Shaping a minibinder against TraJ

The target is TraJ, a bacterial conjugal transfer protein, and the sequence used here may be just one domain of it.

Target sequence: MKGTKTVDTRDRQRPLKVWVNEAERVRIEAQAKATGLSVSGYLRSVGLGYQPRSVLDLEAVERLAKVNADLGRLGGLLKLWLTDTPGRGAPVADVRDLLNRIKDTQDELREAVTRL

Starting binder, 64 residues in three helices: MSKKLKNFLKFLAKILKIYKKFDKNGEMNSEESIKAFFKELKKSFGMDLPSLSKKFKSMASAIQ

The two are predicted to dock like this:
Amino acid sequence: MKGTKTVDTRDRQRPLKVWVNEAERVRIEAQAKATGLSVSGYLRSVGLGYQPRSVLDLEAVERLAKVNADLGRLGGLLKLWLTDTPGRGAPVADVRDLLNRIKDTQDELREAVTRL
Amino acid sequence: MSKKLKNFLKFLAKILKIYKKFDKNGEMNSEESIKAFFKELKKSFGMDLPSLSKKFKSMASAIQ
């Protein structure tokens, strides 16, 4: 029953304790959440010298890329409409303005990704 | 992710959800479908398209 500890087995009977104030607790909990780890897992990793990577940044990049692709599809349809059926179903100026906003938004999203 | 970026993505998702409702298999190319799309945008946001475009720009600027 009491065998050799494996690499993945933690000693649940003898945990380490860390006393923190409220500001430290909030910050540590936010860092653990940003890496997708429990508070205990985050502190263990950092204490062992690892630098856990942020899974929230990766999810944000993927979400932004998907939104940008969908905006591109909508923009393409609006451009086709402006060429093939202008004025049918909406004023040309309103459609062109929306297309311009979509193009500007794609640029802003690309810039926002570089800030992650 | 910043709170401003999350809010902007929610705003964009609302527009894109409406777009996808009317663009099944690339079929948003009829006068009726495009007219319905813009009417639904107006209804959902409670504003006309020029006002929506201004809000679009304002929210995009906030994520810098």

The site on TraJ is mostly helical, running from A60 to R115 with a loop around T85 to A90, and it mixes hydrophobic and charged side chains. None of these binders has been made or assayed: all structures and binding outcomes are computed. Each mutant changes the binder and is compared with the baseline, the best design so far. The first baseline is the starting binder, which cannot be placed reliably on the target.

1. Is Y19F/F38Y predicted to bind better than the baseline, worse, or the same? Worse. The changes remove a hydroxyl from an aromatic ring in helix 1 and add one to a ring in helix 2. Neither design has a dependable position on TraJ, so contacts cannot explain the result, and the starting binder stays.

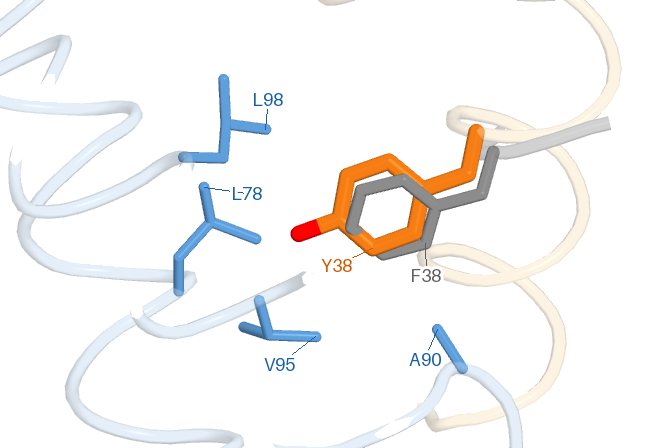
F38Y, with the old side chain in gray, the new one in orange, and target L78, A90, V95 and L98 in blue. Each close-up shows one of several predicted models, with close polar atoms joined by dashes; the description keeps to bonds found in a majority of the models.

2. Is L16F/D23E/F37D expected to be a stronger binder? No, a weaker one. It enlarges a hydrophobic residue in helix 1, lengthens an acidic loop residue and replaces a ring in helix 2 with a charge. The last change might disturb the binder's core, but there is no trustworthy complex to check.

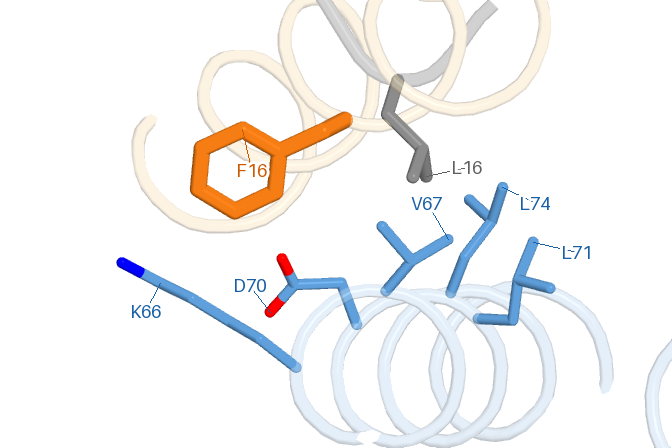
L16F beside target K66, V67, D70, L71 and L74.

3. Imagine a binder that differs from the baseline only by K57E. How would its predicted affinity compare? It is lower. A positive charge in helix 3 becomes negative, but the binder's placement is uncertain before and after, so the loss cannot be tied to any target residue.

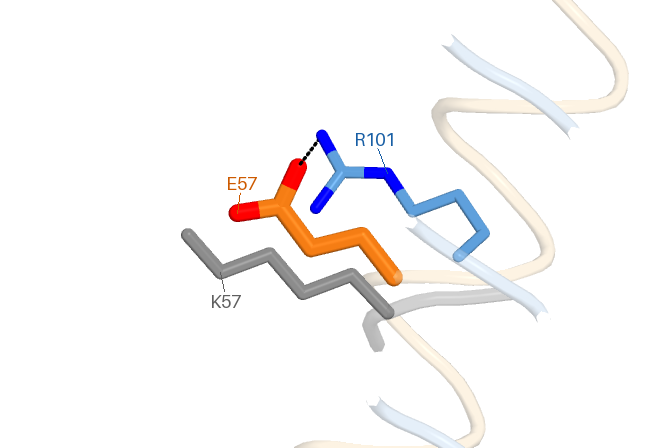
K57E with target R101.

4. Does E31D make modelled binding better, worse, or the same? Worse. This helix 2 side chain keeps its charge and shortens by one carbon. Reach may matter here, although that is only a guess while neither design settles on the target.

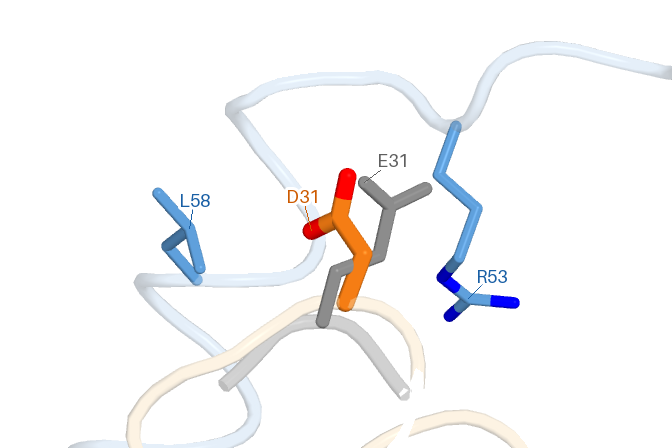
E31D with target R53 and L58, the old binder laid onto the new pose.

5. Is Y19F/M28K/I63L a stronger binder in the prediction? Yes, far stronger, and it becomes the baseline. The binder now takes a definite position. Its F19, in helix 1, lies against target R73, L74 and L77; K28, in a loop, makes a backbone hydrogen bond to target W81; and L63, in helix 3, grazes target R115. A ring without a hydroxyl plausibly suits those leucines, but Y19F is also part of the weaker first mutant, and the gain can only be credited to the three changes together.

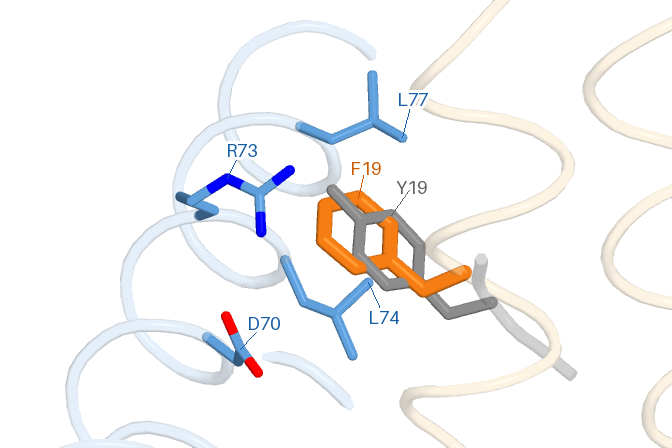
Y19F among target D70, R73, L74 and L77.

6. Suppose the new baseline receives M1E/K57I. How would its computed affinity compare? It is far lower. In the baseline, M1 at the binder's tip rests on target A60, and K57 in helix 3 brushes target R101. With the first made acidic and the second hydrophobic, the binder loses its defined placement. Such modest contacts do not readily explain so large a drop.

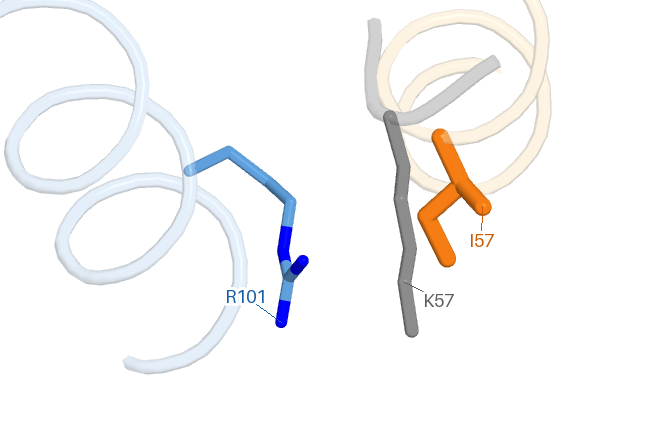
K57I with target R101.

7. Is S33E predicted to be better, worse, or the same for binding? Better, and it is carried forward. Neither serine nor glutamate at this helix 2 position keeps steady contact with TraJ, so the benefit is presumably indirect. Binder N29 shifts from target L80 to W81, binder F38 replaces I34 against target G89, and binder K28 loses its backbone hydrogen bond. Binder K20 also comes close to the like charge of target K66. This mixed rearrangement offers no clear cause.

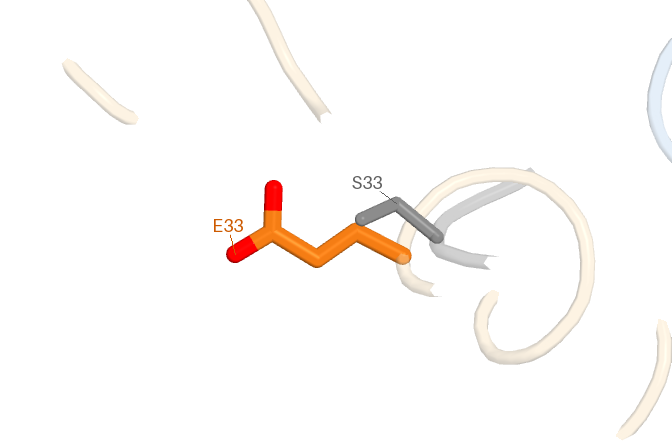
S33E, with no target residue near enough to be drawn.

8. Is L49I/F56M expected to bind more strongly? Yes, and both helix 3 changes join the baseline. Binder L49 lies against target D94 and V95, while I49 keeps only D94. Binder F56 covers target L98, R101, I102 and T105, while M56 keeps R101 and I102. Meanwhile binder S53 reaches target R101, and binder I34 takes target G89 back from F38. A flexible methionine may let the helix sit more comfortably, but neither change is tested alone.

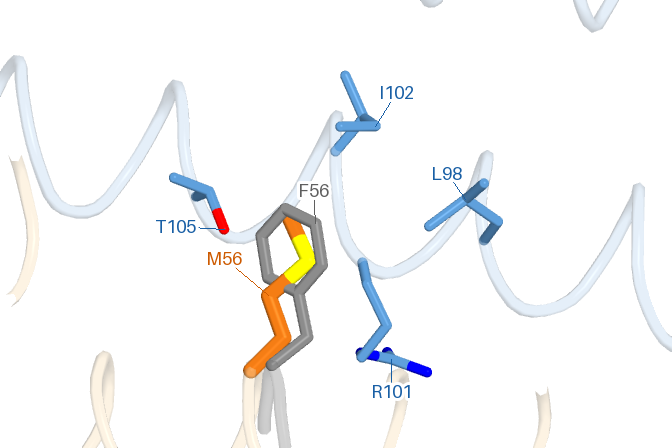
F56M facing target L98, R101, I102 and T105.

9. Picture the baseline with L5I/N29Y/F37Y. What happens to its predicted affinity? It falls sharply. In helix 1, L5 sits against target L64, whereas I5 only skims L64 and A112. The loop's N29 leans on target W81 and hydrogen bonds to it, whereas Y29 meets target L77. In helix 2, position 37 trades W81 for target L74, and binder F38 also leaves W81, gaining target D94. Looser contact at both L64 and W81 may contribute to the loss.

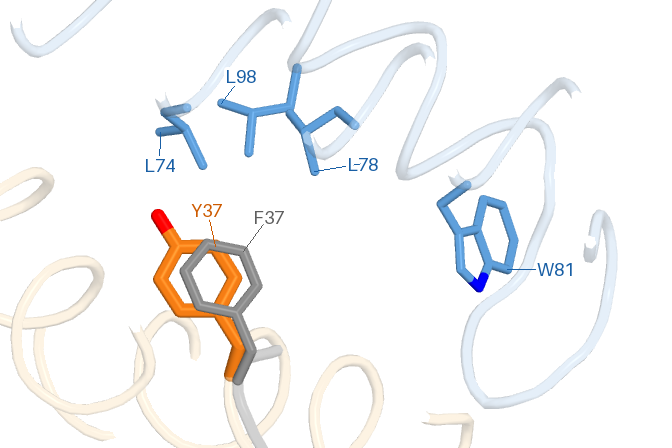
F37Y with target L74, L78, W81 and L98.

10. Is E31K/I49V/L63G modelled as better than the baseline, worse, or the same? Far worse, with no reliable placement. In the baseline, binder E31 lies against target R88, I49 against target D94, and L63 just reaches target R115. Lysine could repel R88, valine offers less surface, and glycine could fray the end of helix 3, but their shares cannot be separated.

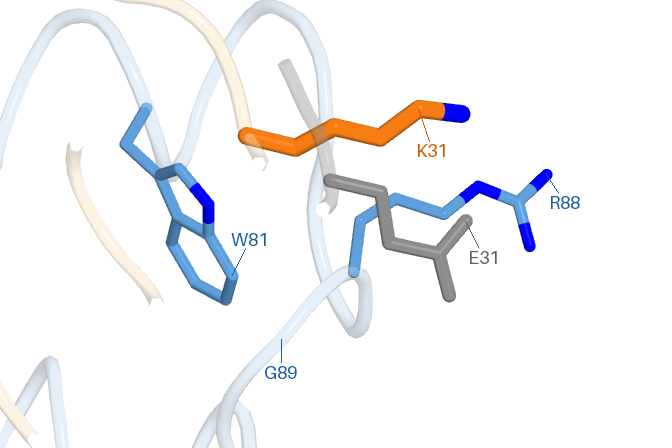
E31K near target W81, R88 and G89.

11. Is F19L predicted to be a stronger binder? No, it is weaker. The phenylalanine in helix 1 spans target R73, L74 and L77, while leucine reaches only L74. A new salt bridge between binder K28 and target D84 does not make up the difference. Because this change stands alone, it suggests that the patch rewards the breadth of a ring as well as hydrophobicity.

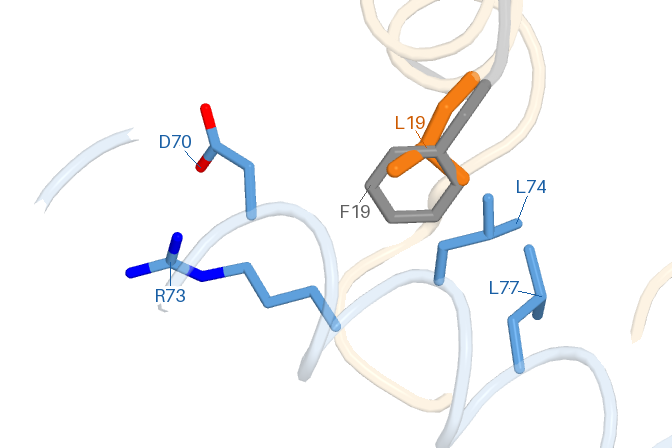
F19L beside target D70, R73, L74 and L77.

12. Imagine changing only E31M. How would the computed affinity compare? It is far lower. Glutamate in helix 2 rests against target R88, and methionine spreads over target W81, T85, R88 and G89. The rest of the interface shifts too: binder N29 and I34 gain target L77 and binder F37 gains target L74, while binder L12 loses target L71, L16 loses target L74, and N29 loses its hydrogen bond. Glutamate's charge and length may help align the binder beside R88, a role that extra hydrophobic contact would not fill.

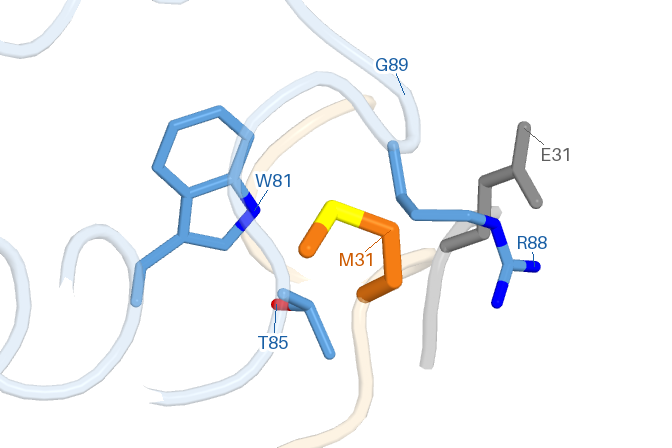
E31M with target W81, T85, R88 and G89.

13. Does N29M leave predicted binding better, worse, or the same? About the same, so the baseline keeps N29. Methionine in this loop gives up the hydrogen bond to target W81 and only brushes that ring and target L77. Binder F37 and F38 also leave W81, and binder L16 leaves target L74. In exchange, binder K28 settles against target L80 and D84, forming a salt bridge with the latter, which may offset the losses.

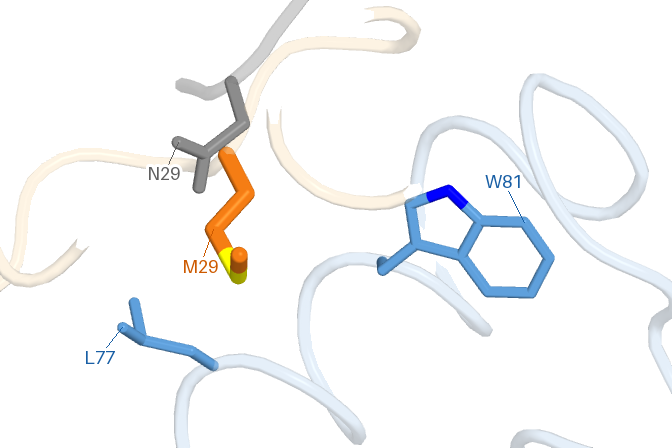
N29M next to target L77 and W81.

14. Is N29I/F38V/I49Y a stronger binder by computation? No, it is far weaker, and its position on TraJ becomes uncertain. Isoleucine cannot supply the side-chain hydrogen bonding that N29 offers target W81. Valine is much smaller than F38, which reaches from helix 2 to target W81, A90 and V95, and tyrosine adds bulk where I49 meets target D94. Any of these could spoil the fit.

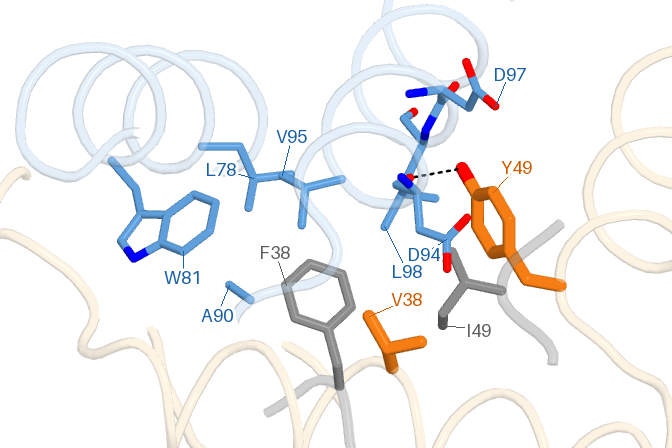
F38V/I49Y with target L78, W81, A90, D94, V95, D97 and L98.

15. Suppose the only difference is E31T/F38Y. How would the expected affinity compare? It is far lower, and no dependable complex emerges. Threonine removes the charge and reach of E31 beside target R88. Tyrosine adds a hydroxyl where F38 meets the largely nonpolar target W81, A90 and V95. Burying that hydroxyl may be costly, which fits the first mutant too, but F38Y is not isolated in either.

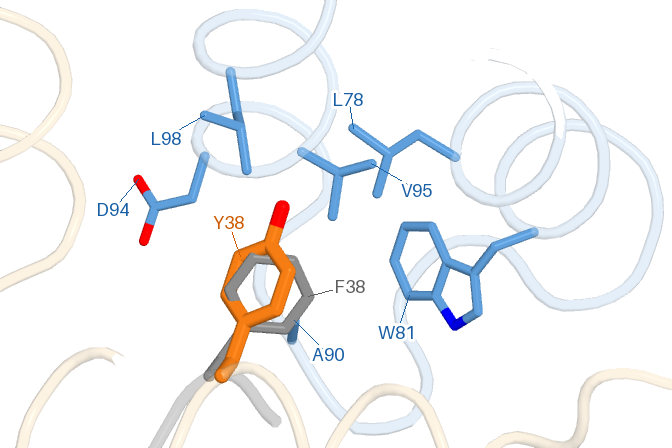
F38Y among target L78, W81, A90, D94, V95 and L98.

16. Is F19M/E31Q/I49D predicted to bind better, worse, or the same? Far worse, and the binder can no longer be placed with confidence. It gives up the ring that covers target R73, L74 and L77, neutralizes the acid beside target R88, and puts a new acid where I49 touches target D94. Lost surface, lost attraction and added repulsion are all plausible causes.

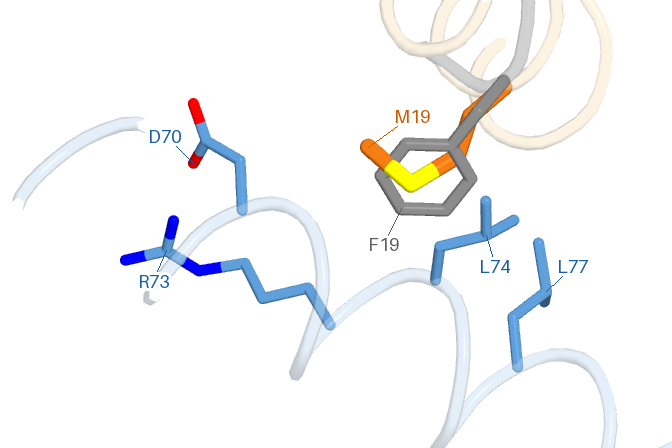
F19M with target D70, R73, L74 and L77.

17. Is L16H/K28R/S53A modelled as a stronger binder? No, a far weaker one, with no settled position. In the baseline, L16 in helix 1 nestles against target D70, L71 and L74, the loop's K28 grazes target T85, and S53 in helix 3 meets target R101. A polar histidine against the leucines is a reasonable suspect, though the other changes may share the blame.

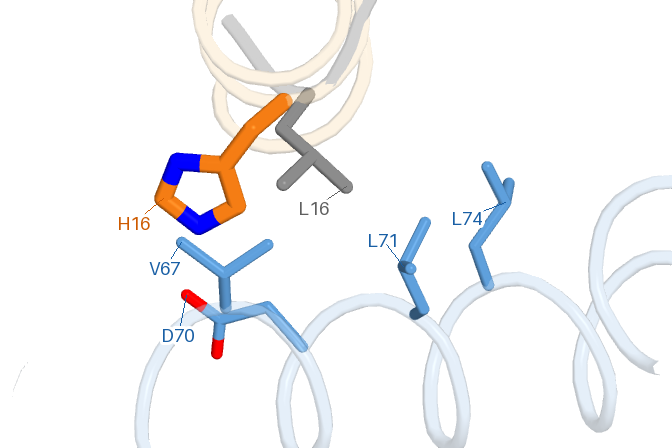
L16H facing target V67, D70, L71 and L74.

18. Picture the baseline with I15W alone. Where does its predicted affinity stand? Far lower. Isoleucine in helix 1 makes only glancing contact with target L74, while tryptophan presses against both L74 and target L98. Binder L16 exchanges L74 for target V67, binder I34 loses target G89, and binder K57 replaces S53 at target R101. The large ring seems to wedge into a tight space and displace other parts of the interface.

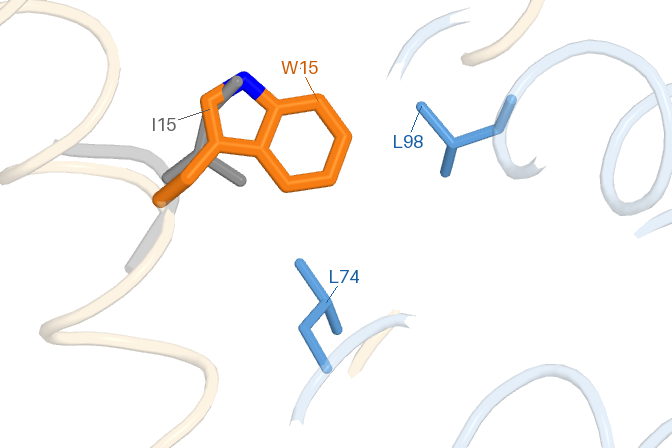
I15W with target L74 and L98.

19. Is D23Y/S53I/M56Q expected to bind better, worse, or the same? Far worse, with its placement left in doubt. Tyrosine cannot form the salt bridge that the loop's D23 makes with target R73. In helix 3, isoleucine adds bulk where S53 meets target R101, and glutamine brings a polar group where M56 lies on target R101 and I102. Each could hurt, and this mutant does not tell them apart.

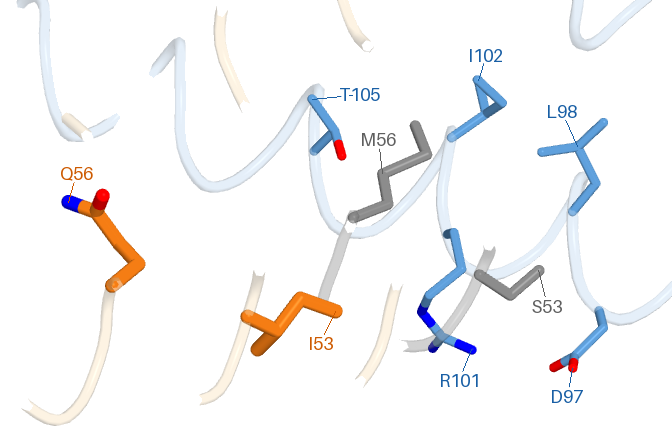
S53I/M56Q with target D97, L98, R101, I102 and T105, the mutant laid onto the earlier design's pose.

The best design overall is mutant 8, which carries Y19F/M28K/S33E/L49I/F56M/I63L relative to the start. It is predicted to bind far better than the starting binder, through a confidently modelled interface.

Final sequence: MSKKLKNFLKFLAKILKIFKKFDKNGEKNSEEEIKAFFKELKKSFGMDIPSLSKKMKSMASALQ

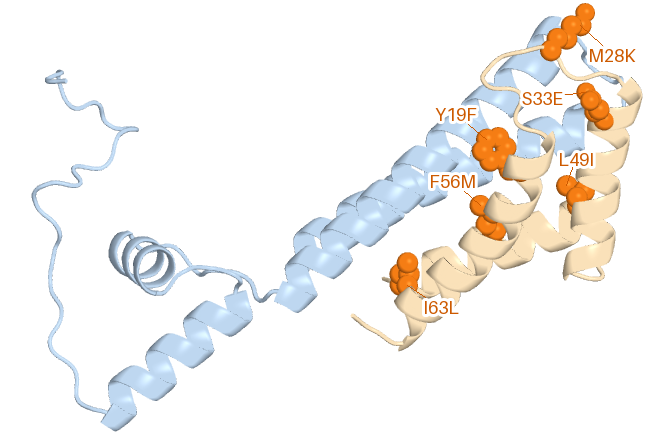
The whole final complex, with the target in pale blue, the binder in pale orange, and side chains that differ from the start as orange spheres.

What does TraJ want from a binder? The predictions favor a hydrophobic face on helix 1, where binder L5, F8, L9, L12, L16 and F19 cover target L64, V67, L71, L74, L77, T105 and L109. Phenylalanine does better than leucine at position 19, and isoleucine far better than tryptophan at 15. Alongside this face, binder K20 and D23 form salt bridges with target D70 and R73, respectively.

Around target W81 and the adjoining loop, the favored design places hydrophobic I34, F37 and F38, with binder E31 against target R88. Every mutant that replaces E31 fares worse, and glutamate at 33 helps without steady target contact. Binder N29 hydrogen bonds to W81, although methionine there does about as well. On helix 3, the predictions favor I49 and M56 as a pair, with the small S53 between them, facing target D94, R101 and I102.

The predictions argue against shrinking the ring at 19, crowding position 15 or replacing the glutamate at 31. Less certainly, because the evidence comes from combined changes, they also disfavor polar groups at binder positions 16, 37, 38, 49 and 56. Above all, they favor side chains that fit the whole interface over those that merely touch more of the target.